Target, glycine cleavage system H protein: MEVKDLLFTKTHEWIKVEGNIGIVGITDYAQQQLGEVVFIELPQVDKEVEQFSQVGTIESTKAASDLYTPVSGKILEVNKNLEDQPNLVNESCFQEGWIFKIGLKDSKELDNLLDYSQYQELIKEEEH

Starting minibinder, 64 residues: VSEEVVIENLELFVRMVRRRIRRGKGSRRSLRKLGRAFVYYFRWKYRDPEREEIFRRGVERILQ

Folding the sequences together gives this model.
Amino acid sequence: MEVKDLLFTKTHEWIKVEGNIGIVGITDYAQQQLGEVVFIELPQVDKEVEQFSQVGTIESTKAASDLYTPVSGKILEVNKNLEDQPNLVNESCFQEGWIFKIGLKDSKELDNLLDYSQYQELIKEEEH
Amino acid sequence: VSEEVVIENLELFVRMVRRRIRRGKGSRRSLRKLGRAFVYYFRWKYRDPEREEIFRRGVERILQ
């Protein structure tokens, strides 16, 4: 999975789109800011959610963060491995640390997301 | 794993419980999920079943 091919939110989620299914996690920047993740409140499978709404919570030793969905749709699957190994978000945020899969309701919503270059500009500005 | 490590992690757990309560997620069910997750975190990090059991009992007392 190439990080440069992902789309991003302003709240530091990434999405990989494969057909009408999106795979979602948090970015390397986000997991670094959080520190060691201890608990993830995973999204509810089968729930219909709207773009940028809160679908979960991530708790670390250092901070807590809400998890937002990049797109509207139906939650199709969650990464059950994160129930016992939430640290996968730290160790493998773009691969084994994926959090949920969502069926896209409207592919035009992808136009509201950031590409890699835009996201890199966002986190550069946040560090100022 | 020393007793100081167990105590330090129990203190950390209390801070996480308080943070979760402040965020409006302090239901008994939610805090029990956090407690179980923290026991798994302790297990993974320290790999010491005897200290893990001591830690787990401490977590249970905090959640009473």
């Amino acid at each position: 999975m190439e990080v440069k091919d992902l789309l991003f939110t302003k709240t530091h989620e990434w999405i990989k789109v494969e057909g009408n299914i999106g795979i979602v996690g948090i970015t390397d920047y986000a997991q670094q800011q959080l520190g060691e993740v201890v608990f993830i409140e995973l999204p509810q499978v089968d729930k219909e959610v709207e773009q940028f709404s809160q679908v979960g919570t991530i708790e670390s030793t250092k901070a807590a963060s809400d998890l937002y969905t990049p797109v509207s749709g139906k939650i199709l699957e969650v990464n059950k491995n994160l129930e016992d190994q939430p640290n996968l978000v730290n160790e493998s945020c773009f691969q084994e640390g994926w959090i949920f899969k969502i069926g896209l309701k409207d592919s035009k919503e992808l136009d509201n997301l950031l590409d890699y270059s835009q996201y890199q500009e966002l986190i550069k500005e946040e560090e100022h | 794993v020393s007793e100081e490590v167990v105590i330090e992690n129990l203190e950390l757990f209390v801070r996480m419980v308080r943070r979760r309560i402040r965020r409006g997620k302090g239901s008994r069910r939610s805090l029990r999920k956090l407690g179980r997750a923290f026991v798994y975190y302790f297990r993974w990090k320290y790999r010491d079943p005897e200290r893990e059991e001591i830690f787990r009992r401490g977590v249970e007392r905090i959640l009473q």

The site centred on the target's strand residues Val38 and Phe39, with acidic Glu36, Glu41, Glu59 and Asp66 nearby. Binder helix 1 presented Arg19, Arg20 and Arg23, while helix 2 covered the hydrophobic pair. All structures and binding effects here were computed, and none was measured.

The first mutant had tyrosine in place of Arg23, which had packed on target Ala64 and formed a salt bridge with Asp66. It was predicted to diminish binding. Tyr23 kept no steady contact, and binder Arg19 and Arg20 each lost a salt bridge, suggesting that this acidic surface favored a positive charge.

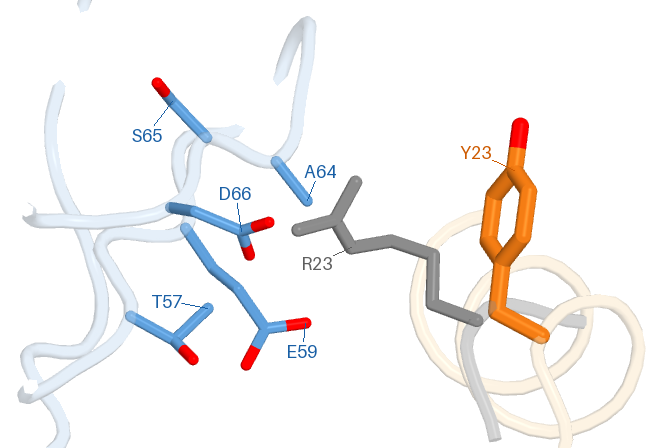
Tyrosine in place of Arg23 near target Ala64 and Asp66, with the old side chain gray, the new orange and target residues blue. Only one of the repeated predictions is pictured each time, with dashes for its possible hydrogen bonds; the description keeps to bonds found in a majority of the models.

Tyrosine in place of Lys25 changed a loop residue that only grazed target Glu41, Gln54 and Thr57. This was expected to enhance affinity greatly, and the mutant became the incumbent. Tyr25 packed on target Thr57 and hydrogen-bonded to Gln54 and Asp66, while binder Arg20 gained a hydrogen bond to that threonine. A rigid ring with a polar tip probably anchored the loop better than flexible lysine.

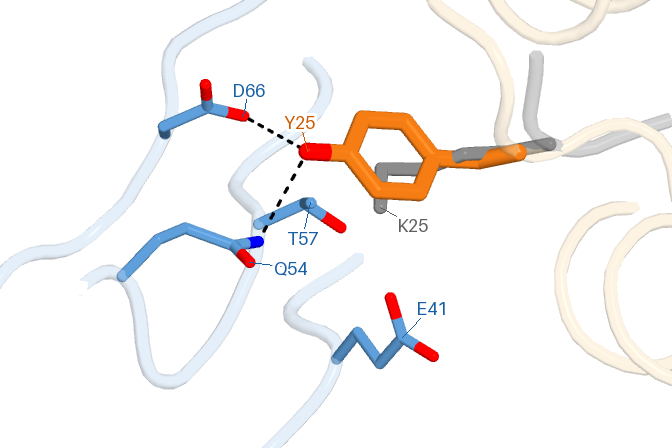
Tyrosine in place of Lys25, with target Glu41, Gln54, Thr57 and Asp66.

Next came lysine in place of Arg19, which paired with target Glu59, hydrogen-bonded to the backbone of Ser60 and Ala63, and packed on Ala63 and Ala64. By the model, this mutant was far less likely to bind. No reliable pose emerged. Lysine kept the charge but presumably could not match arginine's spread of hydrogen-bond donors.

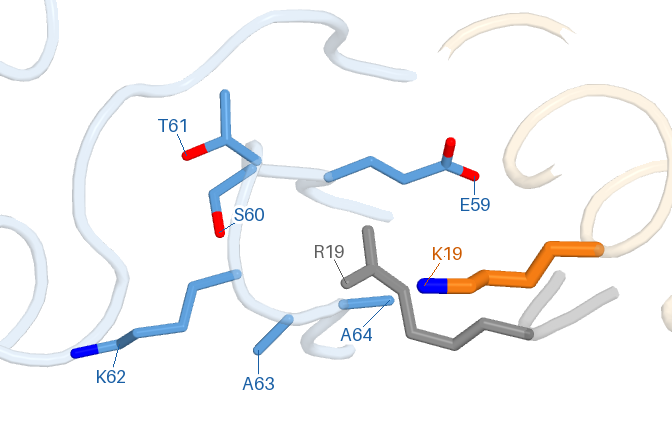
Lysine in place of Arg19, beside target Glu59 through Ala64.

One mutant combined tyrosine in place of Met16, phenylalanine in place of Tyr25, glycine in place of Ala37 and isoleucine in place of Tyr41. The originals had touched, respectively, target Val38; Gln54, Thr57 and Asp66; Phe39; and Glu36, Val38 and Thr61. Predicted binding diminished sharply, and the binder could not be placed confidently. Two hydrogen-bonding hydroxyls were gone, but no single mutation could be blamed.

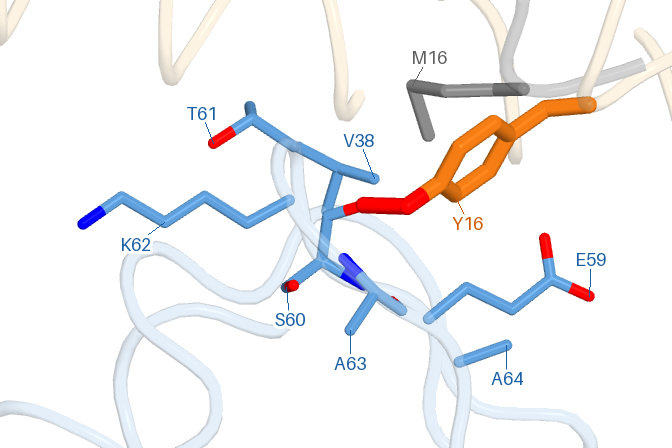
Tyrosine in place of Met16, near target Val38 and Glu59 through Ala64.

Aspartate in place of Phe38 replaced a helix 2 ring resting on target Val38. Expected affinity was greatly reduced, with no dependable pose. A carboxylate likely suited neither the hydrophobic contact nor its acidic surroundings.

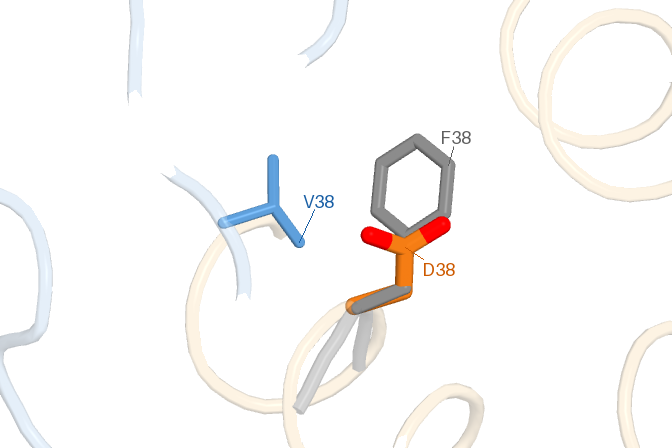
Aspartate in place of Phe38 beside target Val38, with the mutant laid onto the earlier design's pose.

Lysine in place of Arg23 altered a residue that by now bridged target Glu59 and Asp66 and packed on Ala64 and Ser65. The mutation was predicted to diminish binding severely. Lys23 retained only the Asp66 bridge, and binder Tyr25 lost its hydrogen bond to that aspartate. Charge alone seemed insufficient: arginine's broad tip could span both carboxylates, as neither replacement did.

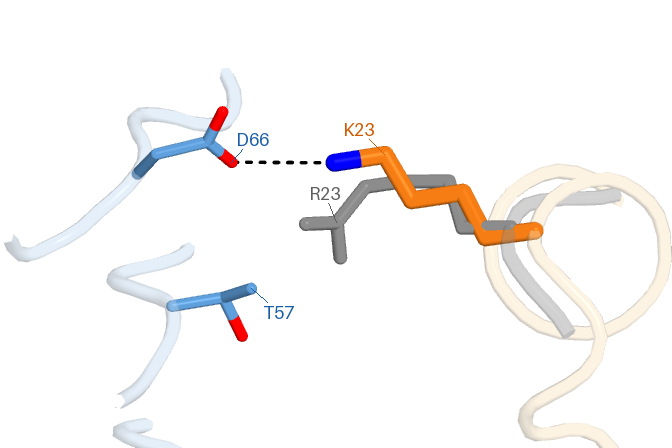
Lysine in place of Arg23 near target Thr57 and Asp66, with the old binder laid onto the new pose.

Isoleucine in place of Arg19 revisited the residue holding target Glu59 and the Ser60 and Ala63 backbone. The model made binding much less likely and found no convincing pose. As with lysine, the likely cause was the missing guanidinium group.

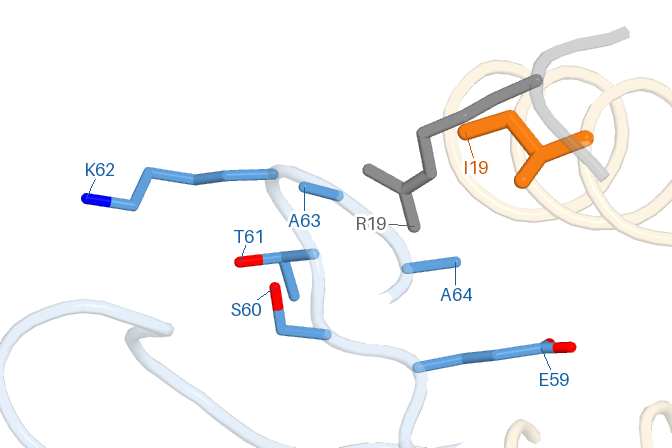
Isoleucine in place of Arg19, beside target Glu59 through Ala64.

Another mutant carried lysine in place of Arg23, alanine in place of Tyr25, lysine in place of Arg36 and phenylalanine in place of Tyr41. Arg23 and Tyr25 had shared target Asp66 among their partners, Arg36 had no steady contact, and Tyr41 hydrogen-bonded to target Glu36. The set was expected to reduce affinity greatly. Lys23, Ala25 and Lys36 made no lasting contacts, while Phe41 kept the packing without the hydrogen bond. The Arg23 mutation had been costly alone, so the others' share remained unclear.

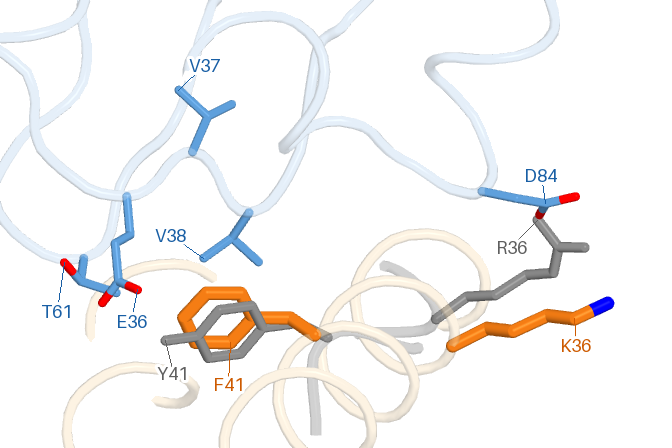
Phenylalanine in place of Tyr41 and lysine in place of Arg36, with target Glu36, Val38, Thr61 and Asp84.

Serine in place of Ala37 added a hydroxyl where helix 2 lay against target Phe39. It was predicted to boost binding, making this mutant the incumbent. Ser37 kept the packing and hydrogen-bonded to the backbone of target Val38. It was apparently small enough to fit while satisfying a backbone polar group.

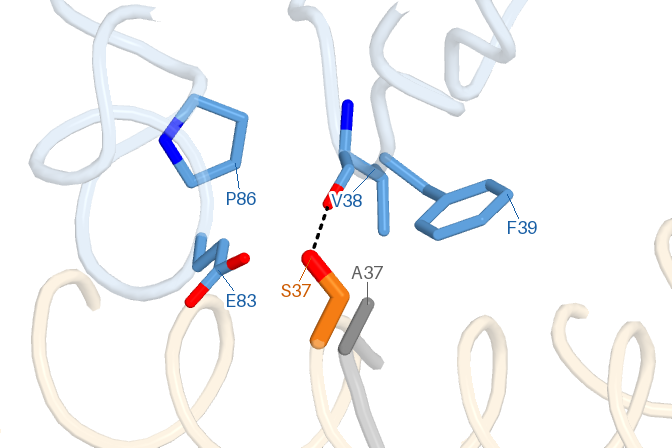
Serine in place of Ala37, with target Val38, Phe39, Glu83 and Pro86.

Leucine in place of Met16, leucine in place of Lys33, methionine in place of Leu34 and glycine in place of Tyr40 came together. Met16 had touched target Val38 and Glu59, Lys33 and Leu34 target Phe39, and Tyr40 target Asp84. By the model, the mutant was more likely to bind, and it became the incumbent. Leu33 and Met34 both covered target Phe39, with Met34 also reaching Glu59, whereas Leu16 and Gly40 made only glancing contact. Binder Arg36 gained a salt bridge to target Asp84 and binder Trp44 a hydrogen bond to target Glu91, although Tyr25 lost its bond to target Asp66. Removing the Tyr40 ring may have made room, but no mutation's contribution was isolated.

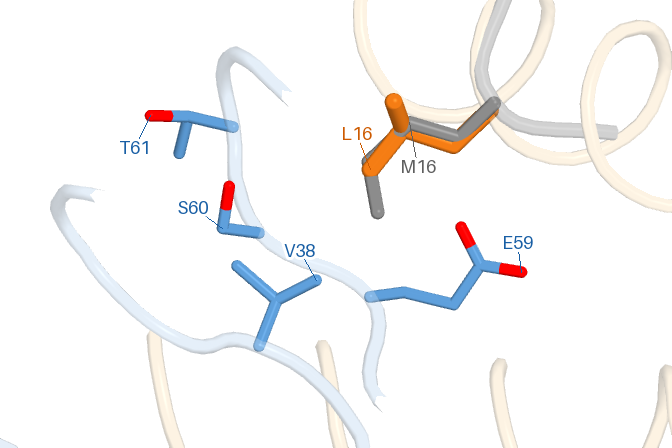
Leucine in place of Met16, with target Val38, Glu59, Ser60 and Thr61.

Glutamine in place of Arg47 changed a loop residue with no regular target partner. Predicted binding was essentially unchanged, and the incumbent stayed. Gln47 likewise stood clear of the target.

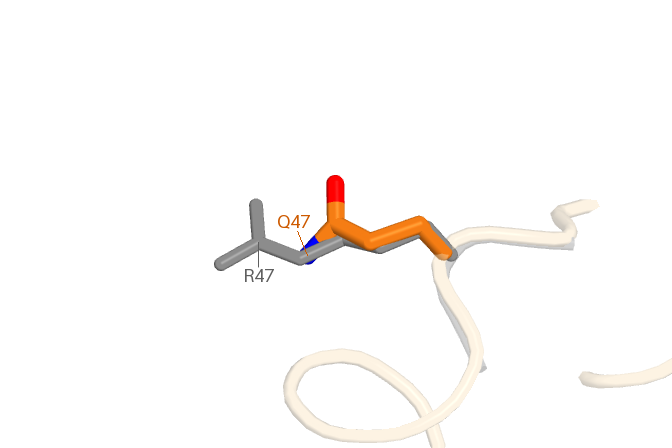
Glutamine in place of Arg47, with no target residue close enough to draw.

Lysine in place of Met34 put a charge on a side chain packed against target Phe39 and Glu59. This was expected to reduce affinity substantially. Lys34 formed a salt bridge with target Glu59, but binder Arg23 lost its own, and Arg20 lost its hydrogen bond to target Thr57. The lysine may have competed for a carboxylate already served by arginines.

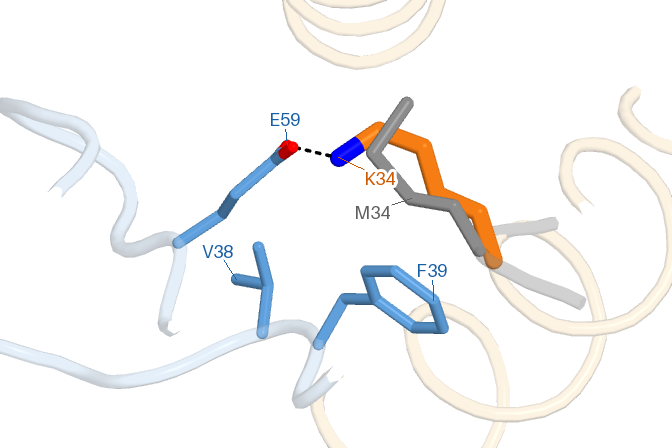
Lysine in place of Met34, with target Val38, Phe39 and Glu59.

With arginine in place of Leu33, another neighbor of target Phe39, the modelled likelihood of binding stayed about level, and the incumbent stood. Arg33 still packed on the ring, probably through its aliphatic stem.

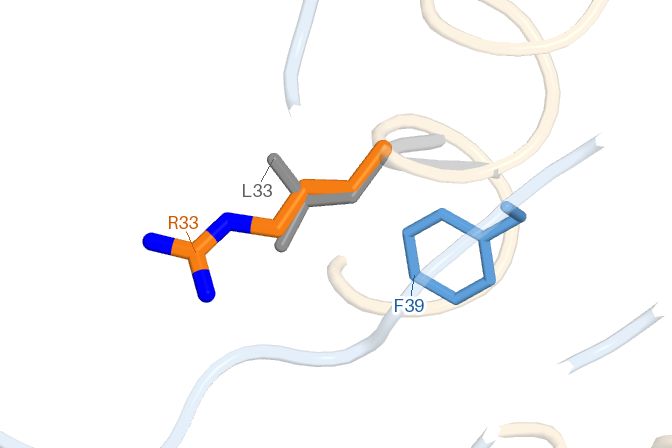
Arginine in place of Leu33, beside target Phe39.

Tyrosine in place of Arg36 removed the salt bridge to target Asp84. Expected affinity hardly moved, so the mutation was not kept. Tyr36 packed on target Glu83 and Asp84, and binder Ser37 gained a hydrogen bond to the Glu83 backbone, perhaps offsetting the loss.

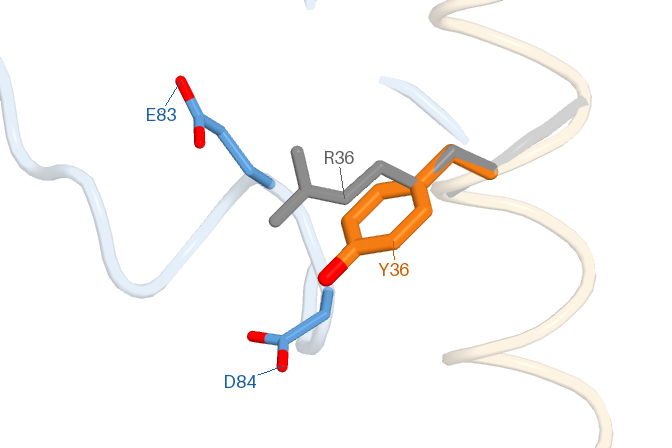
Tyrosine in place of Arg36, with target Glu83 and Asp84.

A further mutant joined glutamine in place of Arg20, glutamine in place of Leu33, phenylalanine in place of Met34 and asparagine in place of Tyr41. The first three originals had packed on target Phe39, with Arg20 also bridging Glu41 and Glu59, while Tyr41 lay across target Glu36, Val38 and Thr61. The combination was predicted to diminish binding drastically and gave no trustworthy pose. Losing salt bridges and packing together was a plausible cause, though the individual effects were unresolved.

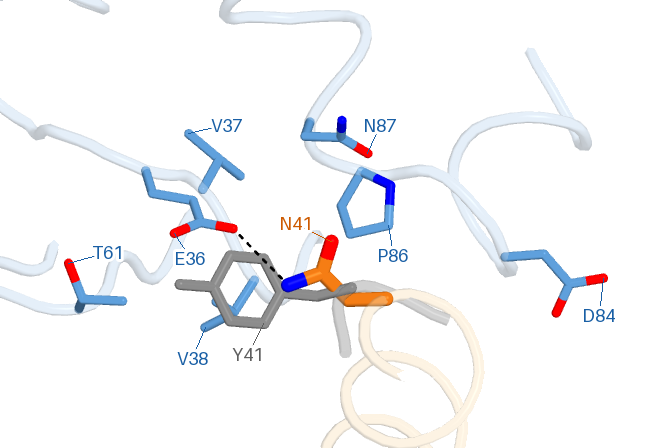
Asparagine in place of Tyr41, near target Glu36, Val38, Thr61 and Asn87.

Isoleucine in place of Leu33 shifted the branch point of a side chain on target Phe39. By the model, binding was about as likely as before, and the incumbent remained. Ile33 touched target Phe39 and Glu83, while binder Ser37 traded its hydrogen bond to the target's Val38 backbone for bonds to Glu83, apparently an even exchange.

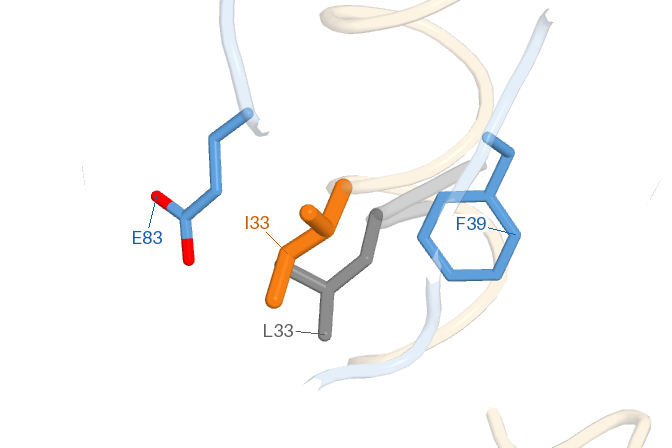
Isoleucine in place of Leu33, with target Phe39 and Glu83.

The best design carried Leu16, Tyr25, Leu33, Met34, Ser37 and Gly40. It had a confidently modelled interface and was expected to bind far better than the starting minibinder.

Final sequence: VSEEVVIENLELFVRLVRRRIRRGYGSRRSLRLMGRSFVGYFRWKYRDPEREEIFRRGVERILQ

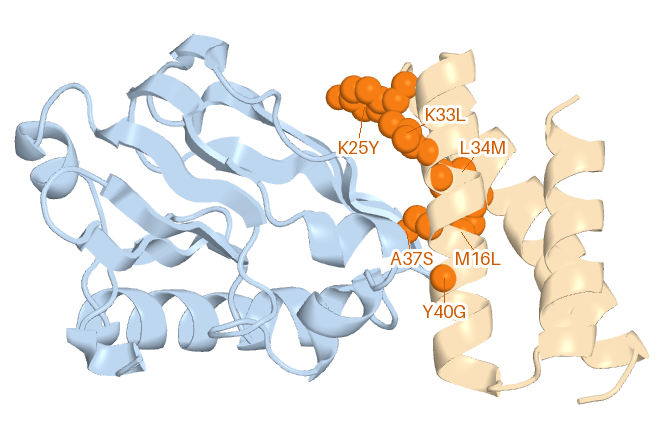
The whole final complex, with the target pale blue, the binder pale orange and side chains that differ from the start as orange spheres.

The predictions favored arginine at binder positions 19 and 23, facing target Glu59, Asp66 and the nearby backbone, and tyrosine at binder position 25 against target Gln54 and Thr57. Over target Val38 and Phe39, they favored hydrophobic Phe38 and Met34 on the binder, with small, hydrogen-bonding Ser37. Binder Arg20 and Tyr41 made extensive contacts and seemed worth keeping, though they were changed only in combinations. Binder positions 33, 36 and 47 tolerated the single mutations tried. The predictions argued against replacing Arg19 or Arg23, even with lysine, and against aspartate at binder position 38 or lysine at 34, even though that lysine made a new salt bridge.